Mutating a minibinder against an acyl-CoA thioesterase

The target was an acyl-CoA thioesterase from an Anaerolineales bacterium, possibly one domain of the full protein: MNHTGYPYEYVCEIRFRDIDGMGHLNNAVYFTYMESARIHFIADLLETSELNQLGIILGEISCRYLSPAVFGESVAVGQAVTRFGTKSFDLEYQLVAVDRSGATGRKLAQGKATLVGYDYANQCSAVVPEFLKEKIRQQQPNWPIRE

The starting design was a 79-residue minibinder: SANAKRTKEPSFELAGEELDLEVIVQGKEIEVTLKNLPGVKLKALAPVMENGIITVTVTVEKDGKTYTKDVTFDDSPYQ

Predicted starting complex, target first:
């Protein structure tokens, strides 16, 4: 369980359909894995809410590709909130391989995301709800968040 | 991205939205950043480097439809 040292961790199993003809994980799925971690984080934090129903959407995403995973491994996605803005907040990710024995392996990727509050009715940014920020602080009390 | 060789295309249109894609190369590592996303849902962002060319396939979803574009960057040392 704590493969990344991040305050939230979600382990994704590699699906056979995500492997390319060289036996490596398709690079495109790292964004899918980060999205999965993000969705499960919000669901765990708020128990039943979905990210899209909060009026919080992705504004910016980056990924630094370090090495490919291979079939037979799992991908542990570490996630932390690192910054609160008025209408946005930032996430950082570290993805590591987990072998079949459950041992932590090499770094696969590093990611960053900026999520924005979004008012669908007016198609514009909106203030990030304070209750969400408070829940996040409670979930990672020892991980610094810049304001 | 400090000591990185940067290859970029500042903006492109996909699904009626103007998106910004930045690629930074540092040794064997590639960092891809996609900005200005609020009008679309990102489905895939996949860099491939071959023969000094970096191609980033961007796949987004909007209103139930999927859109894909390949954005190409030259990673030649003579850029």
């Amino acid at each position: 369980m704590n493969h990344t040292g991040y305050p939230y961790e979600y382990v994704c199993e590699i699906r056979f359909r995500d492997i390319d003809g060289m036996g490596h994980l398709n690079n495109a799925v790292y964004f899918t894995y980060m999205e999965s971690a993000r969705i499960h984080f919000i669901a765990d934090l708020l128990e039943t809410s979905e990210l899209n129903q909060l009026g919080i959407i992705l504004g910016e995403i980056s990924c630094r590709y370090l090495s490919p995973a291979v079939f037979g491994e799992s991908v542990a996605v570490g996630q932390a909130v690192t910054r609160f803005g008025t209408k946005s907040f930032d996430l950082e990710y570290q993805l590591v391989a987990v072998d079949r024995s459950g041992a932590t392996g090499r770094k696969l990727a590093q990611g960053k995301a900026t999520l924005v509050g979004y008012d669908y009715a007016n198609q514009c940014s909106a203030v990030v709800p304070e209750f969400l920020k408070e829940k996040i602080r409670q979930q990672q009390p020892n991980w610094p968040i810049r304001e | 991205s400090a000591n990185a060789k940067r290859t970029k295309e500042p903006s492109f249109e996909l699904a009626g939205e103007e998106l910004d894609l930045e690629v930074i190369v540092q040794g064997k590592e590639i960092e891809v950043t996609l900005k200005n996303l609020p009008g679309v849902k990102l489905k895939a962002l996949a860099p491939v480097m071959e023969n000094g060319i970096i191609t980033v396939t961007v796949t987004v979803e909007k209103d139930g439809k999927t859109y894909t574009k390949d954005v190409t960057f030259d990673d030649s040392p003579y850029q």

The site centered on a target strand running from I57 to Y65, with loop residue L66 at its end. Nearby lay the target's helical residues N27, A28 and F31, and V116 on another strand. The binder's fourth strand and the following loop formed backbone hydrogen bonds with target Y65, C63, I61 and G59, while its fifth strand reached the helical residues. All structures and binding effects here are model predictions, and experiments might show otherwise.

The starting design served as the current lead for the first variant, L34M/L37R/P47H. Binder L34 bonded to the backbone of target I61, L37 bonded to target G59 and lay against L58 and E60, and P47 met target N27 and Y65. Predicted binding was far weaker, and the binder could not be placed reliably. Arginine may have suited the partly nonpolar surface beneath position 37 poorly, although any of the mutations could have contributed.

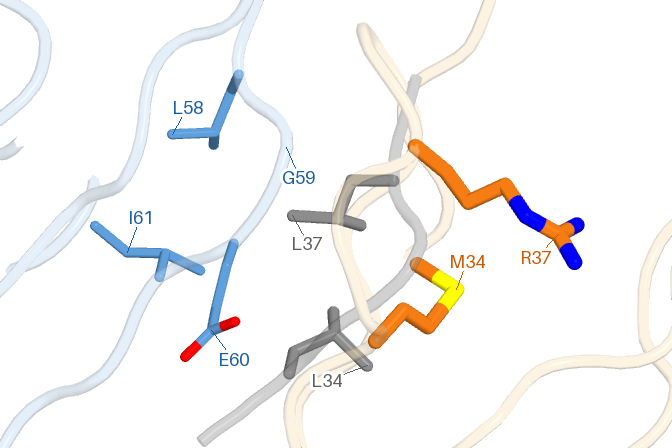
L37R and L34M, overlaid on the earlier pose by target L58, G59, E60 and I61, with old side chains gray, new ones orange and target residues blue. These views use one predicted model apiece and draw its polar contacts as dashes; the text follows the consensus of the predictions, so the two can differ.

In N36F/L42F/L45F, phenylalanines replaced an asparagine bonded to the backbone of target G59, a leucine touching target L58 and I61, and a leucine touching target F31. This variant ranked far lower. Binder F36 kept its bond and F45 reached target I61, but F42 only grazed target F31, and binder L37 lost its hold on L58 and G59. The bulky rings probably displaced the loop.

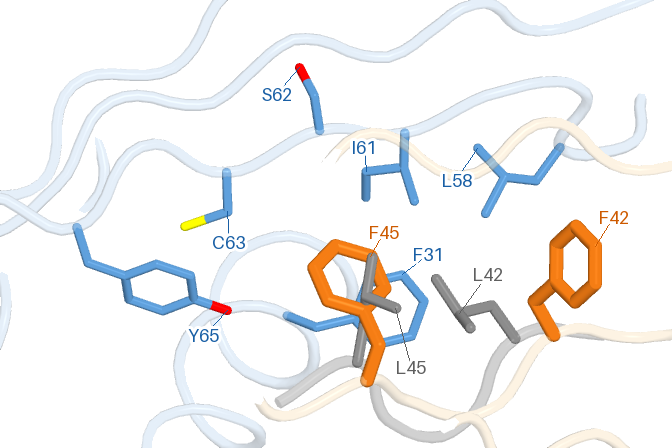
L45F and L42F near target F31, L58, I61 and Y65.

V32A/L37D/L42A altered the valine paired with target C63 and both leucines that covered target L58. The calculation strongly disfavored it and gave no dependable pose. Two smaller side chains and a carboxylate likely left too little hydrophobic surface to bury.

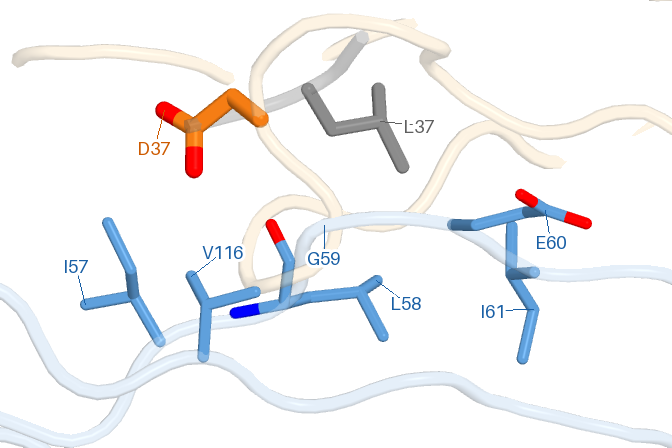
L37D, overlaid on the earlier pose, near target L58, G59 and E60.

I30V/E31D/L34F changed the residues paired with the backbones of target Y65 and I61, along with the glutamate lying against target R64. It was predicted to bind much worse, with its placement uncertain. Aspartate keeps the charge of glutamate but has less reach and a lower strand propensity, which may have weakened the pairing.

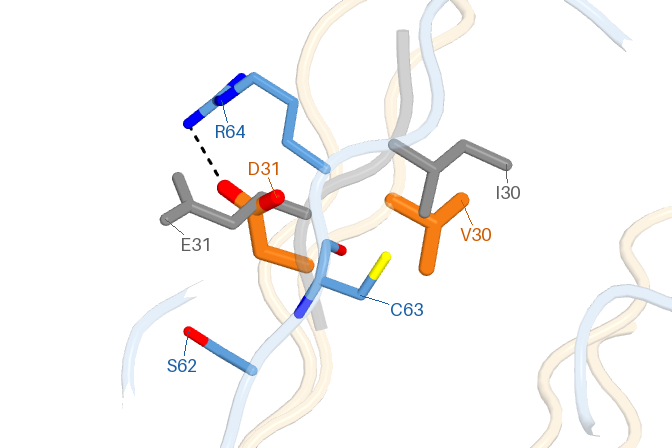
I30V and E31D beside target S62, C63 and R64.

K41F/L45E/A46D involved the fifth strand, where K41 brushed target E35, L45 touched target F31 and A46 touched target A28. The variant was far inferior by the score and had no well-defined binding mode. A glutamate facing the ring of target F31 was a plausible cause, since burying a charge is costly.

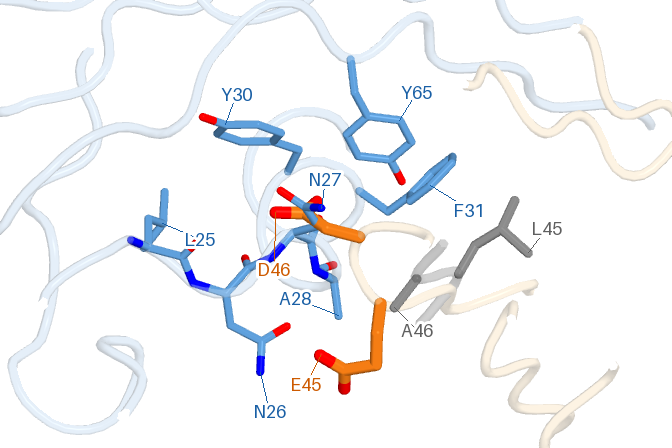
L45E and A46D, overlaid on the earlier pose, near target N27, A28 and F31.

In E13T/P38L/A44K, only P38 had a steady contact beforehand, with target G59. Predicted binding was stronger, and the variant became the current lead. Binder L38 reached target I57 and V116, while K44 skimmed target A28 and T13 stayed clear of the interface. Leucine extends farther than proline, so covering this hydrophobic patch was the likeliest source of the gain.

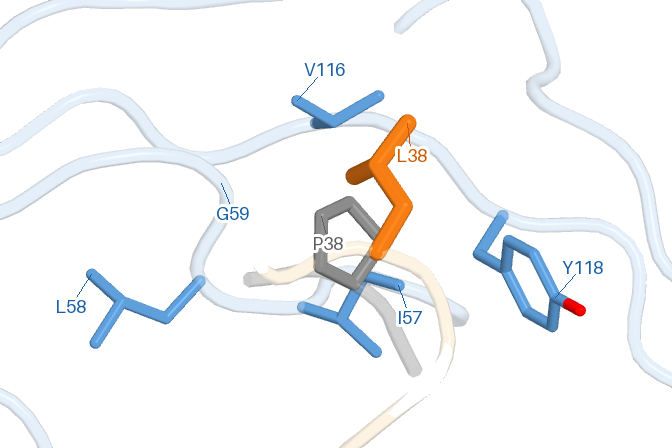
P38L near target I57, G59 and V116.

K8Y/L45I replaced a lysine with no lasting target contact and a leucine that now only brushed target A28, F31, I61 and Y65. The calculation favored it, and both mutations were carried forward. Binder I45 settled against target F31, I30 gained packing with target Y65, and P47 with target N27. The β-branched isoleucine may have steadied its strand, though an indirect effect of Y8, still away from the target, could not be excluded.

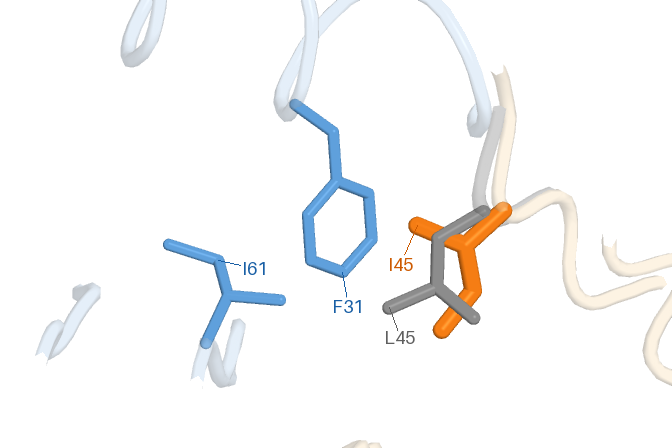
L45I beside target F31 and I61.

E31Y/L34I/L37F acted on the binder residues that met target R64, I61 and the L58–E60 stretch, respectively. It ranked much lower, and no trustworthy complex emerged. Position 37 remained hydrophobic, so side-chain shape may have mattered there or at the other two positions.

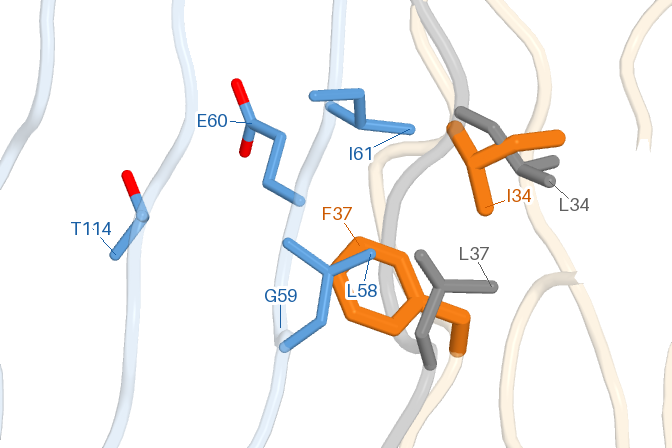
L37F and L34I, overlaid on the earlier pose, near target L58, G59, E60 and I61.

T13E/I30L/K44A restored two starting residues and changed the isoleucine that bonded to and packed with target Y65. T13 had no steady contact, whereas K44 by now rested on target A28. The variant was superior by the score and became the current lead. Binder L30 kept both interactions with Y65, while positions 44 and 46 drew away from A28. These contacts did not explain the gain, but undoing E13T and A44K supported P38L as the useful part of that earlier trio.

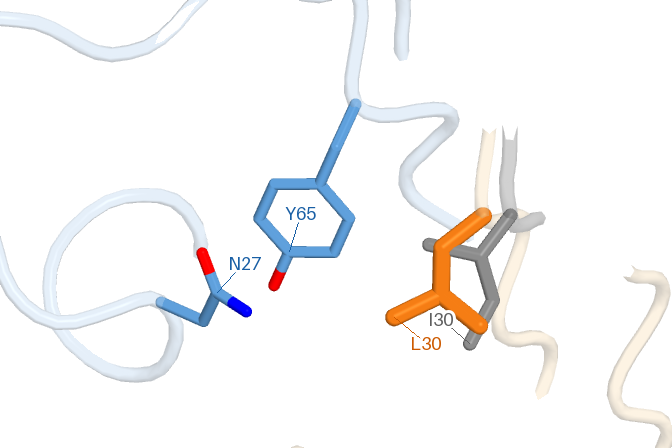
I30L beside target N27 and Y65.

L34F/K35R/A46L changed residues that bonded to target I61, lay along target E60 and grazed target A28, in that order. Predicted binding fell sharply. Yet binder F34 kept the backbone bond, R35 formed a salt bridge with E60, L46 touched target N26 and A28, and V32 reached target Y65. Binder L42 lost target L58, perhaps because the larger side chains disturbed hydrophobic packing that the new contacts could not replace.

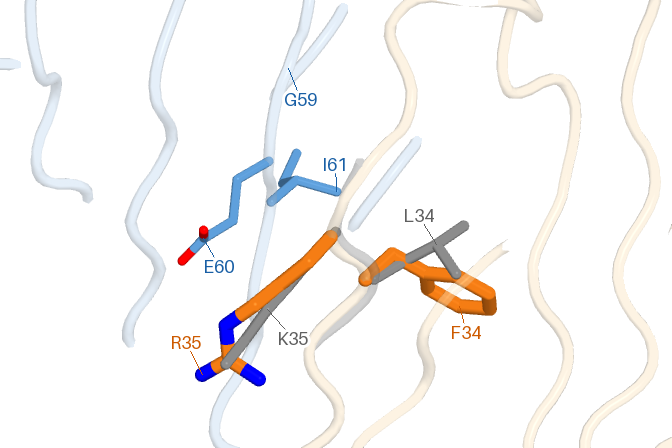
L34F and K35R along target G59, E60 and I61.

Next came E31F/V32S/L37Y, at the binder positions facing target R64, C63 and L58–G59. The variant was heavily disfavored by the calculation, which left its position unresolved. Serine supports a strand less well than valine, and tyrosine may have fitted the loop poorly.

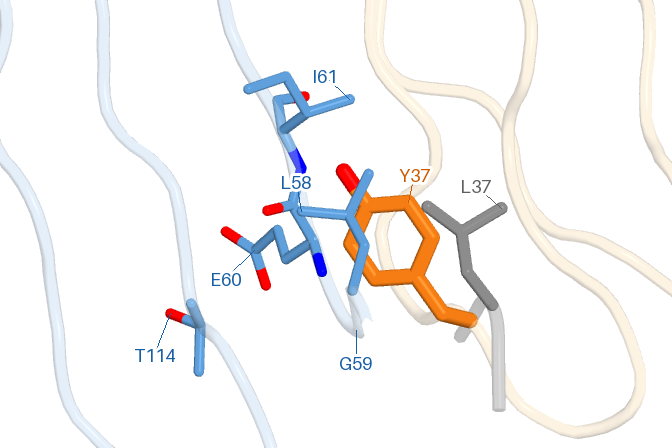
L37Y, overlaid on the earlier pose, near target L58, G59 and E60.

E29M/L37N/P47N replaced the glutamate that formed a salt bridge with target R64 and touched L66, the leucine on target L58 and G59, and the proline against target N27, F31 and Y65. It was predicted to bind far worse, and the pose shifted. Neither asparagine held a steady contact, and binder L38, L42 and I45 lost target V116, L58 and F31, respectively. Binder E31 took over the salt bridge while M29 merely lay against R64. Small polar residues apparently could not anchor the nonpolar parts of the site.

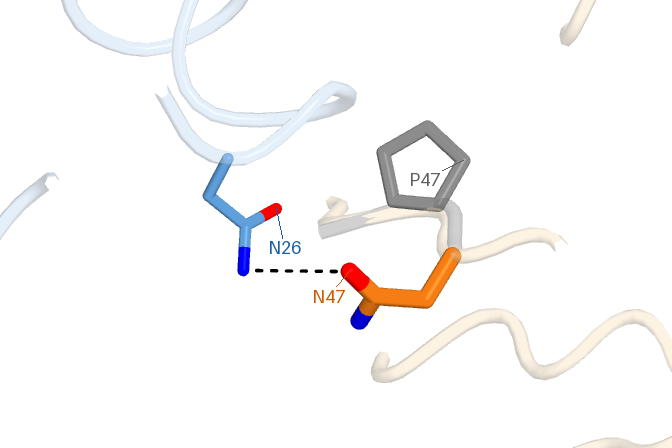
P47N near target N26, with the old binder overlaid on the new pose.

In L30Y/L38Y/P47Q, the original residues touched target Y65, the I57–V116 patch and the N27–F31–Y65 cluster, respectively. The variant ranked far below the current lead. Binder Y30 preserved its contacts, but Y38 traded target I57 for G59, and Q47 lost the hydrogen bond to N27 and nearly all its packing. Compact nonpolar side chains probably fitted positions 38 and 47 better.

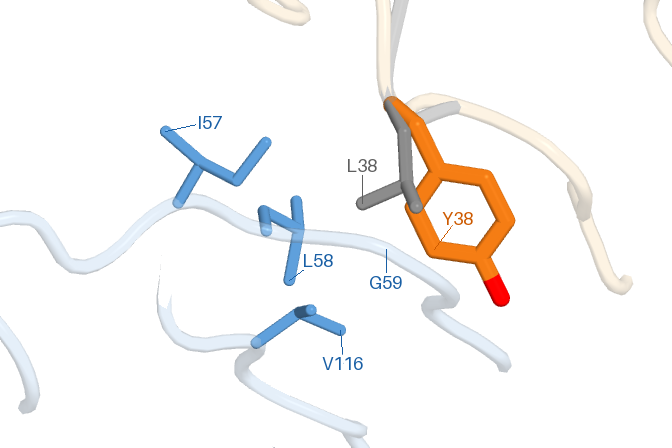
L38Y near target I57, G59 and V116.

E31A/V32M changed neighbors that lay against target R64 and bonded to target C63. Predicted binding was much weaker. Both contacts survived and binder M32 reached target F31 and Y65, but P47 lost its backbone hydrogen bond to target N27. The longer methionine may have crowded the space beside the proline.

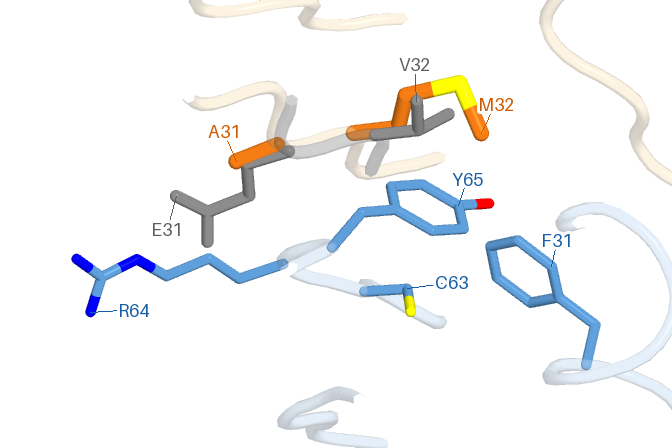
V32M and E31A near target F31, C63, R64 and Y65.

L30I/I45L/M49Y returned the residues on target Y65 and F31 to their starting identities and replaced a methionine with no steady contact. It was inferior by the score. The contacts at positions 30 and 45 persisted, Y49 made none, and A46 regained target A28. Nothing there explained the decline, although it agreed with the earlier gains by variants carrying L30 and I45.

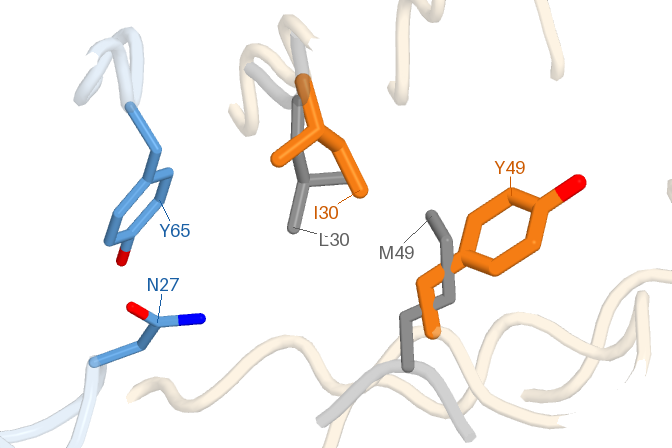
L30I and M49Y, shown with target N27 and Y65.

E31A/L34M/A46D revisited the positions beside target R64, I61 and A28. Its rank was essentially unchanged, and the current lead was retained. Binder A31 still touched R64, M34 kept the backbone bond, and D46 rested on A28. Tolerance of these mutations suggested that their partners had caused the earlier losses: V32M, L37R or P47H, and L45E or K41F.

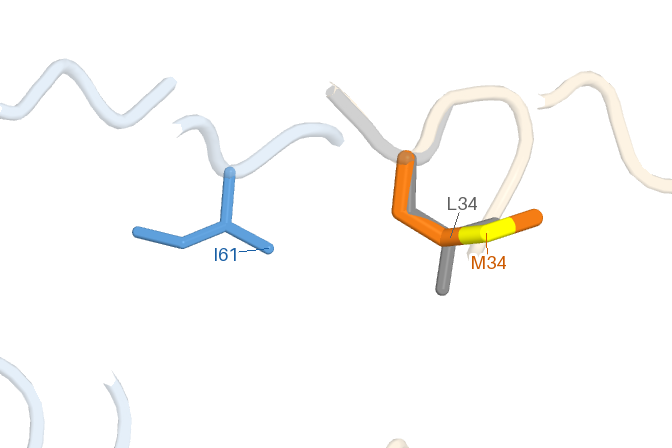
L34M beside target I61.

L30T/L34R/A46H altered the leucines paired with target Y65 and I61 and the alanine skimming target A28. The calculation strongly disfavored the variant and could not settle on a pose. Backbone bonds do not require a particular side chain, but polar replacements may have undermined the hydrophobic packing that held the strand in place.

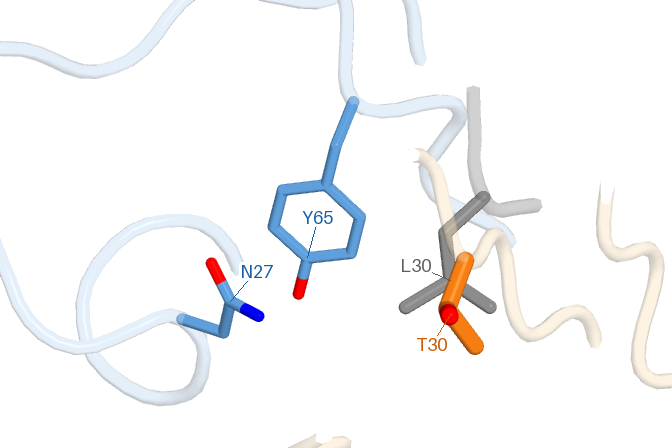
L30T, overlaid on the earlier pose, near target N27 and Y65.

T33W/L38N replaced the threonine lying across target E60 and S62 and the leucine on target I57 and V116. It was predicted to bind much worse. Binder W33 kept the threonine's contacts and added target K112, whereas N38 made no steady contact. Uncovering the hydrophobic patch was the likely cost, though the tryptophan may have contributed.

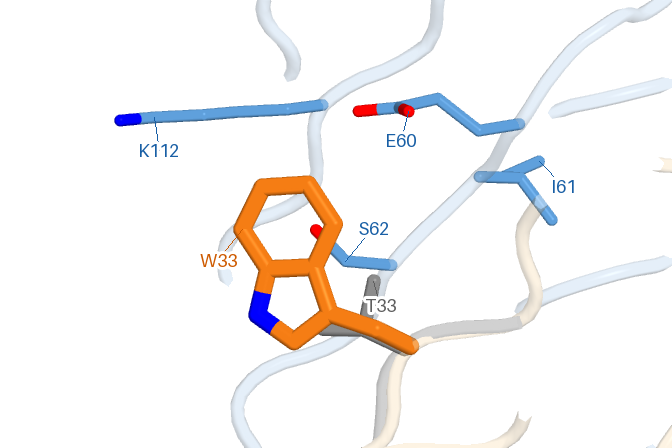
T33W near target E60, S62 and K112.

E29M/V32M changed the glutamate that engaged target R64 and L66 and the valine paired with target C63. This variant ranked far lower. Binder M29 touched R64 without a salt bridge, M32 again reached target F31 and Y65, and P47 again lost its bond to target N27. The repeated pattern implicated methionine at position 32, with the missing charge at 29 a possible further penalty.

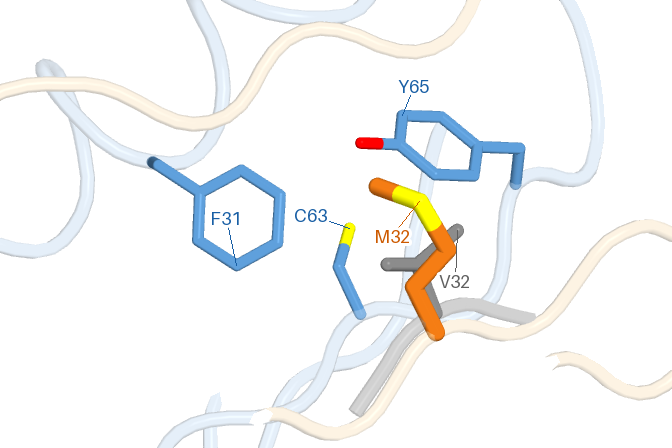
V32M near target F31, C63 and Y65.

The best design overall carried K8Y/I30L/P38L/L45I and ranked far higher than the start, with a confidently predicted interface: SANAKRTYEPSFELAGEELDLEVIVQGKELEVTLKNLLGVKLKAIAPVMENGIITVTVTVEKDGKTYTKDVTFDDSPYQ

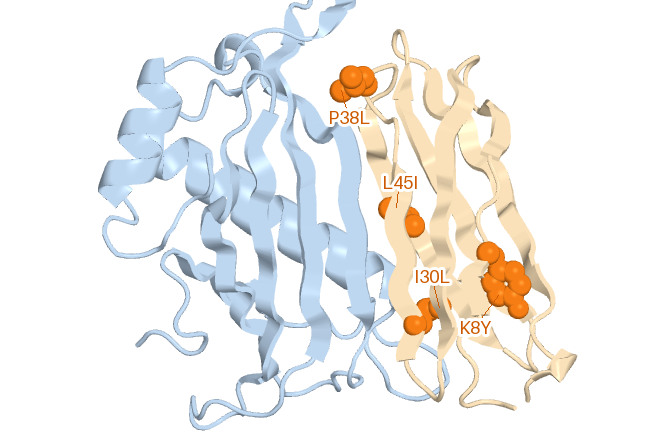
The final complex, with the target pale blue, the binder pale orange and side chains that differ from the start as orange spheres.

For this target, the predictions favor a binder strand and loop that pair with the backbone from G59 to Y65, supported by aliphatic side chains of moderate size. On the binder, they favor leucine at 30 against target Y65, valine at 32 opposite C63, leucines at 37 and 42 over L58, leucine at 38 on I57 and V116, and isoleucine at 45 on F31. They also favor keeping P47 against target N27, F31 and Y65, and E29 paired with R64. Binder position 34 accepted leucine or methionine, while 31 and 46 appeared more permissive.

The predictions argue against polar or charged residues at the hydrophobic anchors, aromatic rings at 34, 37, 38 and 42, and a longer side chain at 32. Every variant that replaced L37 or P47 ranked far lower, and added contacts did not compensate when existing anchors were lost. Because mutations were always combined, these preferences for individual positions remain inferences.